# Substitutions in a minibinder against a Streptomyces GNAT acetyltransferase

The target, a GNAT superfamily N-acetyltransferase from Streptomyces: MRDVYAEAFGAPPWGEGPEHADAYLRRLAGEVGRPGFTAALALDAERVLGWATAWTTPDPFPGDRSYARVSAALGNERAAEWLCGGREVDELAVSEVARGLGLGARLLHAVTEDRADGRCWLLTSVAARPAVDCYASAGWTEVTDPAPGGLAVFLGPRHPALSTRPRPT

The starting minibinder, 84 residues long: RRRRDDDEDEERRRRRERTFILVLRRSPDGDTVEITAEDAEEFRRFMRRYGADDDDDDDGGRVRLSAEEVKRLLLRLLRQFRRR

Computed backbone of the complex, before any changes:
């Protein structure tokens, strides 16, 4: 699990040099093999203006890297109940010249709309303010408040846990 | 008199109108990735450029590729972000 919006908005630790881009592209090539892999590209002719990736969250919930931080923020029971088997959005990137066109929301929709159960989620840094604003404007709900370690978990607008849990405000 | 804000809004609107979404989904069996698009003509133009094996020209913007073919396609497309 990774900070979904870091590269699009130039936030650390992503996207500043060719080595970071090459490392990401190598990871992406491996991620095509993940169960439930889904991607969306926003194109103007052949120019890529933005893109998103998503896949199925493993069951049982993983204990490594960002997943451990999610478990710490939500608790093991909620991570298992709300997130396992769902659609986690891994990356959402929009070119700077294309910002303000609603592409973030279109890309989020494109990688989540096929989930009839609505069980979609993502993890992002609270310091990535434009990303947080983008998710909120697309109808996603932050469910970690306050977020431990500066991370926030968002649930998609149709996630069933939103109708059965206290809402963060 | 026109303001610079109005020109930027109009250019932004035109760009939004000509942008299309291409979606790639791994098949449930895991062997292939299905590619679809909201605009069949733009999809056909795109796929012709990238030389993908497409046996279903009549499928209205839908084609299936192997996972390896999709890896190569994504690597080609996303190299644009390296130049930025």
């Amino acid at each position: 699990m990774r900070d979904v919006y870091a590269e699009a908005f130039g936030a650390p630790p992503w996207g500043e040099g060719p080595e970071h881009a090459d490392a990401y592209l190598r990871r992406l090539a491996g991620e095509v093999g993940r169960p439930g892999f889904t991607a969306a590209l926003a194109l103007d002719a052949e120019r890529v203006l933005g893109w998103a990736t998503a896949w199925t969250t493993p069951d049982p919930f993983p204990g490594d890297r960002s997943y451990a931080r999610v478990s710490a923020a939500l608790g093991n029971e909620r991570a298992a109940e709300w997130l396992c088997g769902g659609r986690e959005v891994d990356e959402l990137a929009v070119s700077e010249v294309a910002r303000g066109l609603g592409l973030g929301a279109r890309l989020l929709h494109a990688v989540t709309e096929d989930r009839a159960d609505g069980r979609c989620w993502l993890l992002t840094s609270v310091a990535a303010r434009p990303a947080v604003d983008c998710y909120a404007s697309a109808g996603w709900t932050e469910v970690t408040d306050p977020a431990p370690g500066g991370l926030a978990v968002f649930l998609g607008p149709r996630h069933p846990a939103l109708s059965t849990r206290p809402r963060p405000t | 008199r026109r303001r610079r804000d109005d020109d930027e809004d109009e250019e932004r609107r035109r760009r939004r109108e000509r942008t299309f979404i291409l979606v790639l989904r791994r098949s449930p069996d895991g062997d292939t990735v299905e590619i679809t698009a909201e605009d069949a003509e733009e999809f056909r133009r795109f796929m012709r450029r990238y030389g993908a094996d497409d046996d279903d020209d009549d499928d209205g913007g839908r084609v299936r590729l192997s996972a390896e073919e999709v890896k190569r396609l994504l690597l080609r497309l996303l190299r644009q972000f390296r130049r930025r």

The binder's first strand pairs with the target's strand at Ala39, Leu41 and Leu43. Its third helix lies against target Leu25, Leu28, Val32, Val48 and Trp51, while its first helix reaches target Leu101.

All structures and outcomes here come from computer prediction, not from an assay. Each mutant is compared with the parent sequence, the best design so far. Substituted residues belong to the binder, and the residues they contact belong to the target.

## Arg12Met, Ile21Leu, Leu78Tyr

How do these substitutions affect recognition of the target? Predicted recognition looks essentially the same, so the parent stays. Met12 still touches Leu101, and Leu21 adds Leu107 to its contacts with Ala42 and Arg106. Tyr78 loses Trp51 and only grazes Leu25, so gains and losses may cancel.

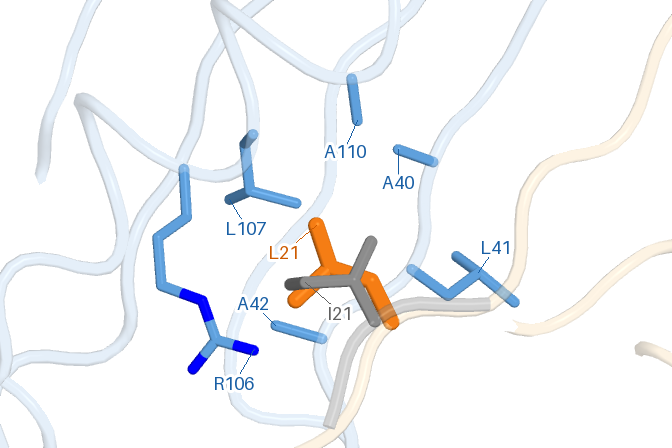
Ile21Leu near target Ala42, Arg106 and Leu107, with the old side chain gray, the new one orange and the target blue. Dashes in these pictures mark polar contacts in a single prediction; the text goes by what most predictions agree on, which may be fewer bonds.

## Val33Asp, Val70Ile, Leu77Trp

In what direction, if any, does this mutant move binding? Sharply downward, by prediction, and it is dropped. Ile70 keeps Val32, and Trp77 extends from Val48 to Leu43 and Glu46, but binder Leu22 and Leu24 lose their packing against the target strand. Tryptophan's bulk may interfere, as may the charge of Asp33, which replaces a valine that brushed Val32.

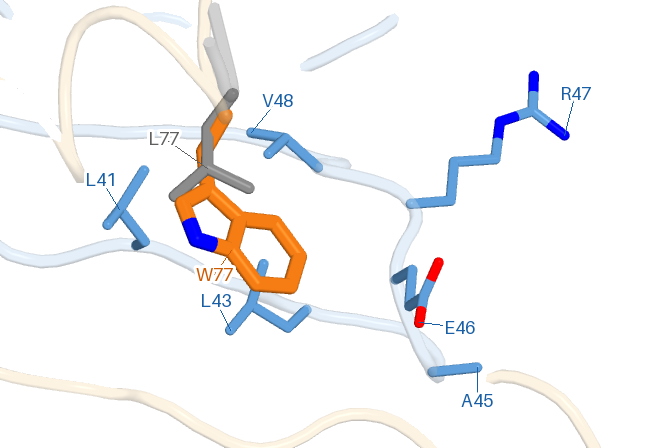
Leu77Trp beside target Leu43, Glu46 and Val48.

## Arg12Leu, Leu22Pro, Arg25Tyr

Does this combination sacrifice binding strength? Yes, predicted strength falls, and the parent stands. Leu12 and Pro22 keep the old contacts, although proline generally suits strands poorly. Tyr25 gives up the salt bridge to Asp114 and the hydrogen bond to Ala110's backbone, another plausible cost.

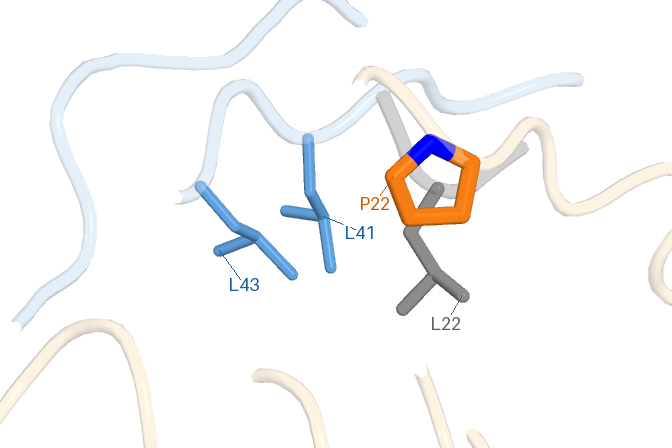
Leu22Pro beside target Leu41 and Leu43.

## Ile21Lys, Leu24Met, Arg25Tyr

What happens to binding with these changes? It is predicted to get much weaker, so none is kept. The pose shifts and the strand pairing slips by one residue: Lys21 pairs with Leu43, and Tyr25 replaces position 24 opposite Ala39. Met24 now faces Ala40 and Ala110. The original register may depend on these side chains.

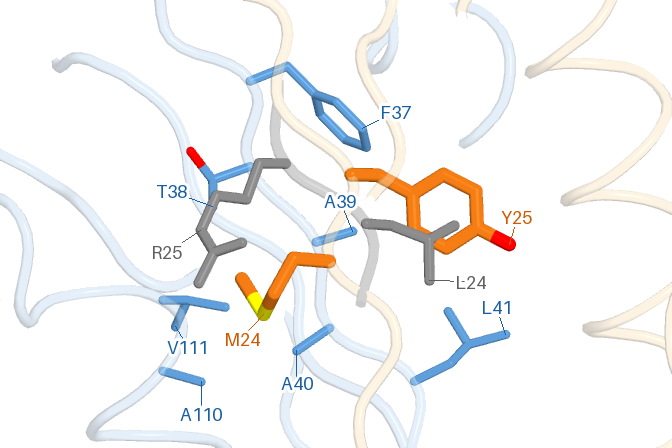
Arg25Tyr and Leu24Met near target Ala39, Ala40 and Ala110, with the old binder laid onto the new pose.

## Arg26Ile, Val70Met, Leu74Trp

What is the effect of this trio on recognition? Modelled recognition suffers, and the parent remains. Ile26 keeps the backbone pairing with Phe37 but loses the hydrogen bond to Val32. Met70 holds Val32, while Trp74 adds Ala39 and Leu41 to Leu28. These contacts identify no clear cause.

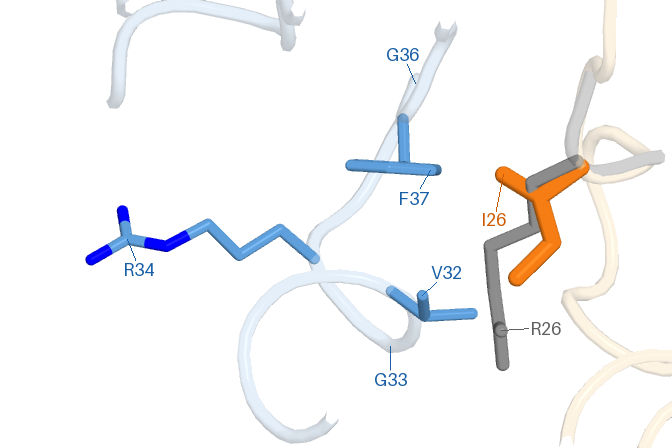
Arg26Ile near target Val32, Gly36 and Phe37.

## Leu22Ile, Arg25Lys, Ala67Ser

Which way, if either, do these substitutions move binding? The prediction stays put, as does the parent. Ile22 preserves the contacts with Leu41 and Leu43, and Ser67 still just brushes Val32. Lys25 loses Thr38 and Ala110 but retains the Asp114 salt bridge, suggesting that positive charge suffices here.

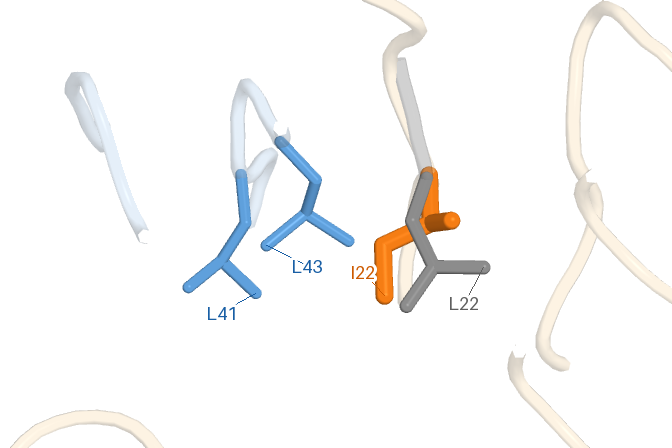
Leu22Ile beside target Leu41 and Leu43.

## Arg49Phe, Leu78Met, Gln80Asp

Do these changes cost binding strength? No, computed strength is preserved, though they are not adopted. Phe49 touches Glu46 without the salt bridge, and Met78 trades Leu25 for Tyr24 while keeping Trp51. Asp80 loses the hydrogen bonds to Glu46 and Val48, which appear dispensable here.

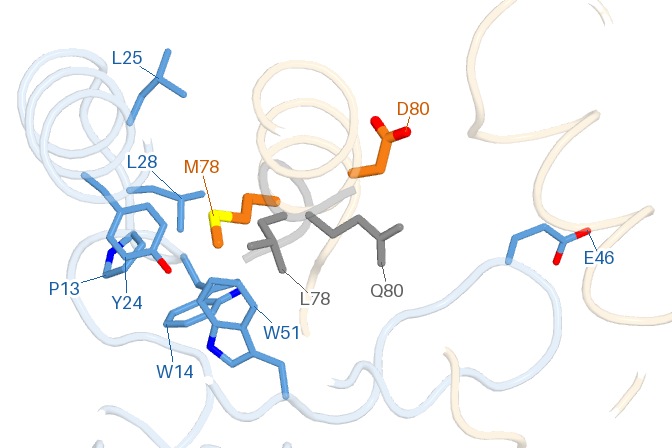
Leu78Met and Gln80Asp near target Tyr24, Trp51 and Glu46.

## Arg16Lys, Arg18Gln, Phe81Glu

What happens if we go with this mutant? Predicted binding is roughly unchanged, and the parent continues. Lys16 remains peripheral, Gln18 loses the Asp44 salt bridge, and Glu81 leaves Val48 and Trp51. The contacts do not explain why these losses cost so little.

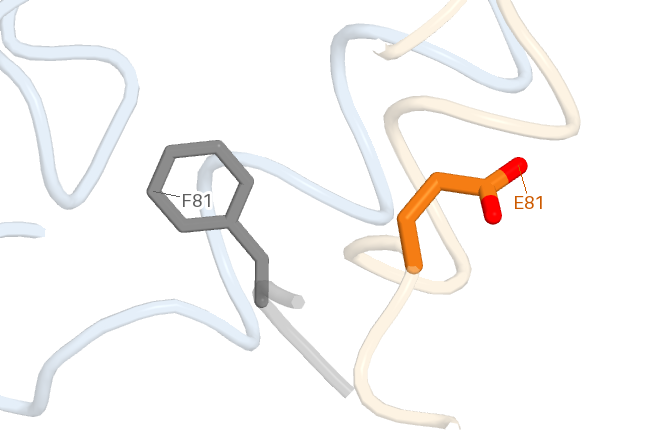
Phe81Glu, with the old binder laid onto the new pose and no target residue close enough to draw.

## Arg15Ile, Arg49Tyr, Phe81Val

How does recognition respond to this set? It looks about the same in the model, so the parent stays. Ile15 replaces a hydrogen bond to Val97 with nonpolar contact, and Tyr49 turns the Glu46 salt bridge into a hydrogen bond. Val81 keeps Val48 and trades Trp51 for Trp14. These seem to be even exchanges.

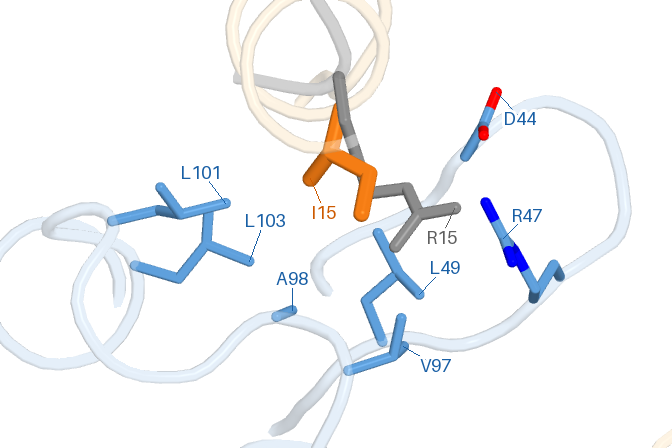
Arg15Ile among target Leu49, Val97 and Leu101.

## Leu24Glu, Ala67Gly, Leu75Ala

In what direction, if any, do these changes push binding? Steeply downward in the prediction, and they are discarded. Glu24 keeps its backbone bond to Ala39 but loses the packing, placing a charge in nonpolar surroundings, which is probably costly. Ala75 scarcely reaches Leu25, and Gly67 leaves Val32 and may loosen the helix.

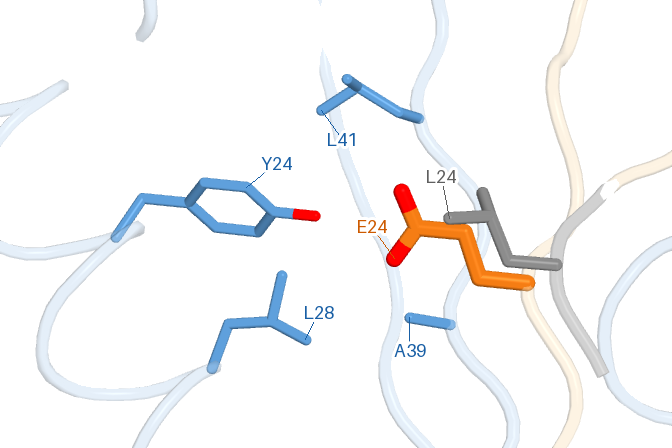
Leu24Glu near target Leu28, Ala39 and Leu41.

## Arg26Gly, Arg49Phe, Leu78Met

Does this mutant sacrifice strength? No, predicted strength holds, and the parent is unchanged. Gly26 retains only the backbone pairing with Phe37, so arginine's side chain seems optional. Phe49 again touches Glu46 without a salt bridge, and Met78 this time keeps Leu25 but loses Trp51.

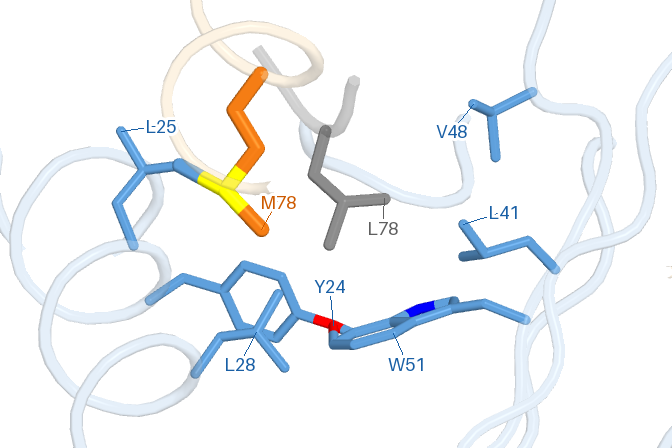
Leu78Met near target Leu25, Leu28 and Trp51.

## Ala67Leu, Glu68Asp, Leu77Ala

What happens to binding with this combination? It is predicted to improve, and the mutant becomes the parent sequence. Leu67 only grazes Val32, Asp68 remains off the interface, and Ala77 pulls back from Val48. Meanwhile, binder Arg45 and Tyr50 gain contact with Glu46, and binder Phe46 with Leu41. A smaller residue at 77 may let the second helix settle closer, though no mutant tests this alone.

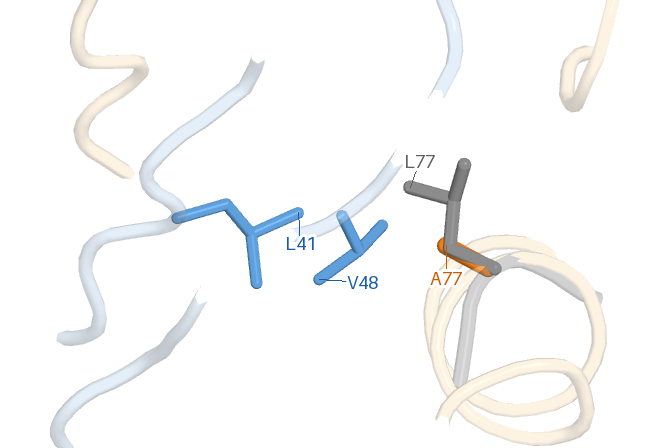
Leu77Ala beside target Leu41 and Val48.

## Phe20Asp, Leu24Gly, Arg83Glu

What do these substitutions do to recognition? Predicted recognition suffers badly, so the new parent stands. Asp20 and Gly24 keep their backbone bonds but lose the nonpolar side chains, including the packing of position 20 on Leu43. Glu83 loses the parent's contacts with Phe9, Ala11 and Pro12. Strand pairing alone seems insufficient.

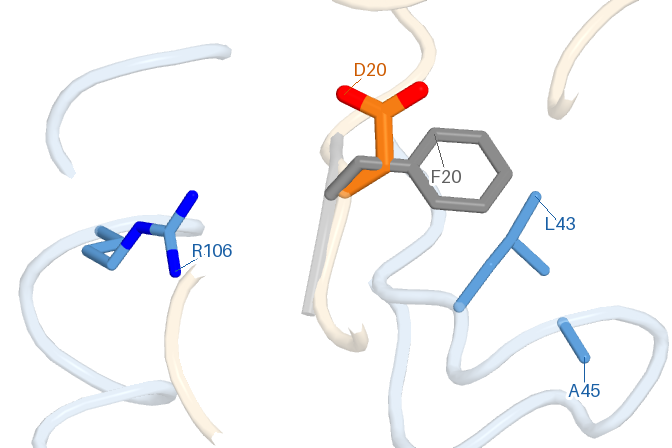
Phe20Asp near target Leu43, Ala45 and Arg106.

## Arg25Tyr, Arg26Asp, Leu78Glu

Which way, if either, does this trio move binding? Far downward, as modelled, and it is set aside. Tyr25 forfeits the Asp114 salt bridge, while Asp26 exchanges hydrogen bonds to Gly33 and Arg34 for one to Gly36. Glu78 leaves Trp51 and approaches Asp22, where like charges probably repel.

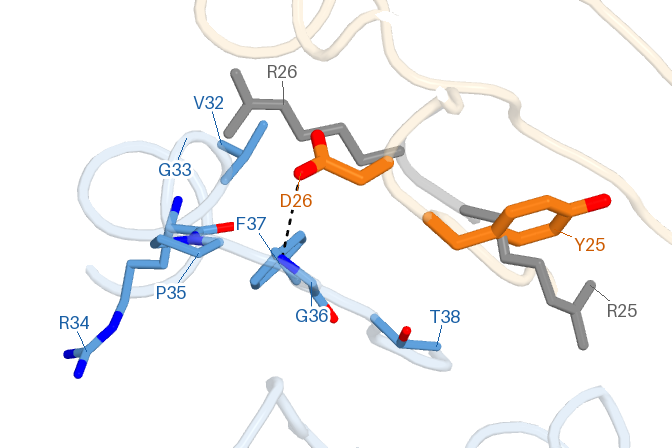
Arg26Asp and Arg25Tyr near target Gly33, Arg34, Gly36 and Thr38.

## Leu22Val, Leu74Phe, Gln80Asn

Do these substitutions sacrifice binding strength? No, predicted strength improves, and all are carried forward. The parent's Leu74 makes only glancing contact, whereas Phe74 nestles among Leu28, Ala29, Phe37, Ala39, Leu41 and Thr53. Val22 stops packing on Leu41 but keeps the backbone bond, perhaps making room for the ring. Asn80 turns faint contacts into hydrogen bonds with the Glu46 and Val48 backbones. The credit cannot be divided among them.

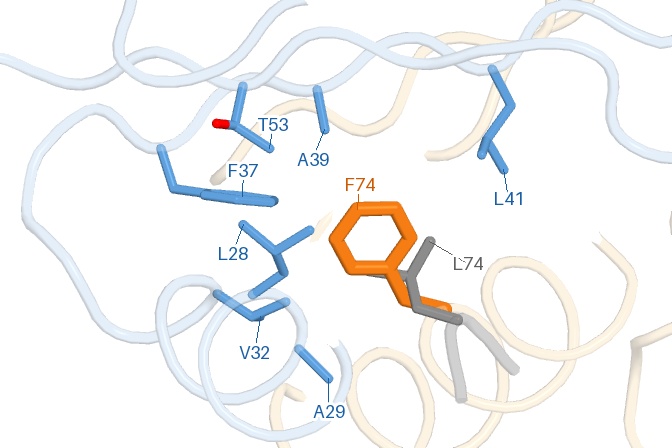
Leu74Phe among target Leu28, Phe37, Ala39, Leu41 and Thr53.

## The resulting design

The best design carries Leu22Val, Ala67Leu, Glu68Asp, Leu74Phe, Leu77Ala and Gln80Asn. Its predicted interface is confident and ranks far above the starting one.

Its sequence: RRRRDDDEDEERRRRRERTFIVVLRRSPDGDTVEITAEDAEEFRRFMRRYGADDDDDDDGGRVRLSLDEVKRLFLRALRNFRRR

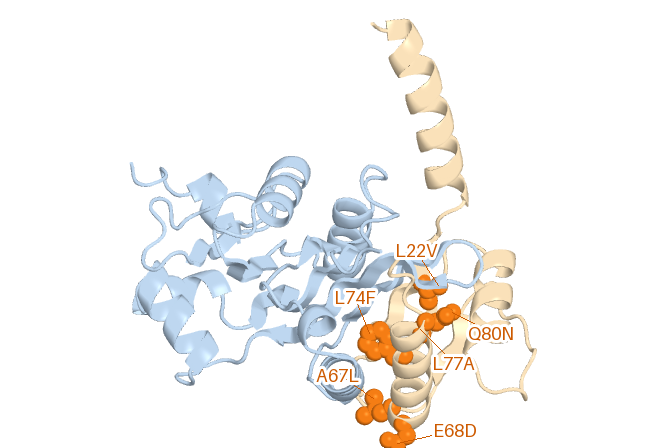
The final complex, with the target pale blue, the binder pale orange and side chains that differ from the start as orange spheres.

## What this target wants

The predictions favor a binder strand held in register along target Phe37 to Leu43, with nonpolar side chains at binder positions 20, 21, 22 and 24, and arginine or lysine at 25 facing target Asp114. In the binder's third helix, they favor phenylalanine at 74 in the hydrophobic pocket, leucines at 75 and 78 against target Leu25, a small residue at 77, and asparagine at 80 bonding to the target backbone. Binder positions 15, 18, 49 and 81 appear more forgiving in the starting design.

Because substitutions always come in groups, the cautions are also inferences. The predictions argue against acidic residues at binder positions 20, 24 and 78, glycine at 24, proline at 22, tyrosine at 25, and tryptophan at 74 or 77.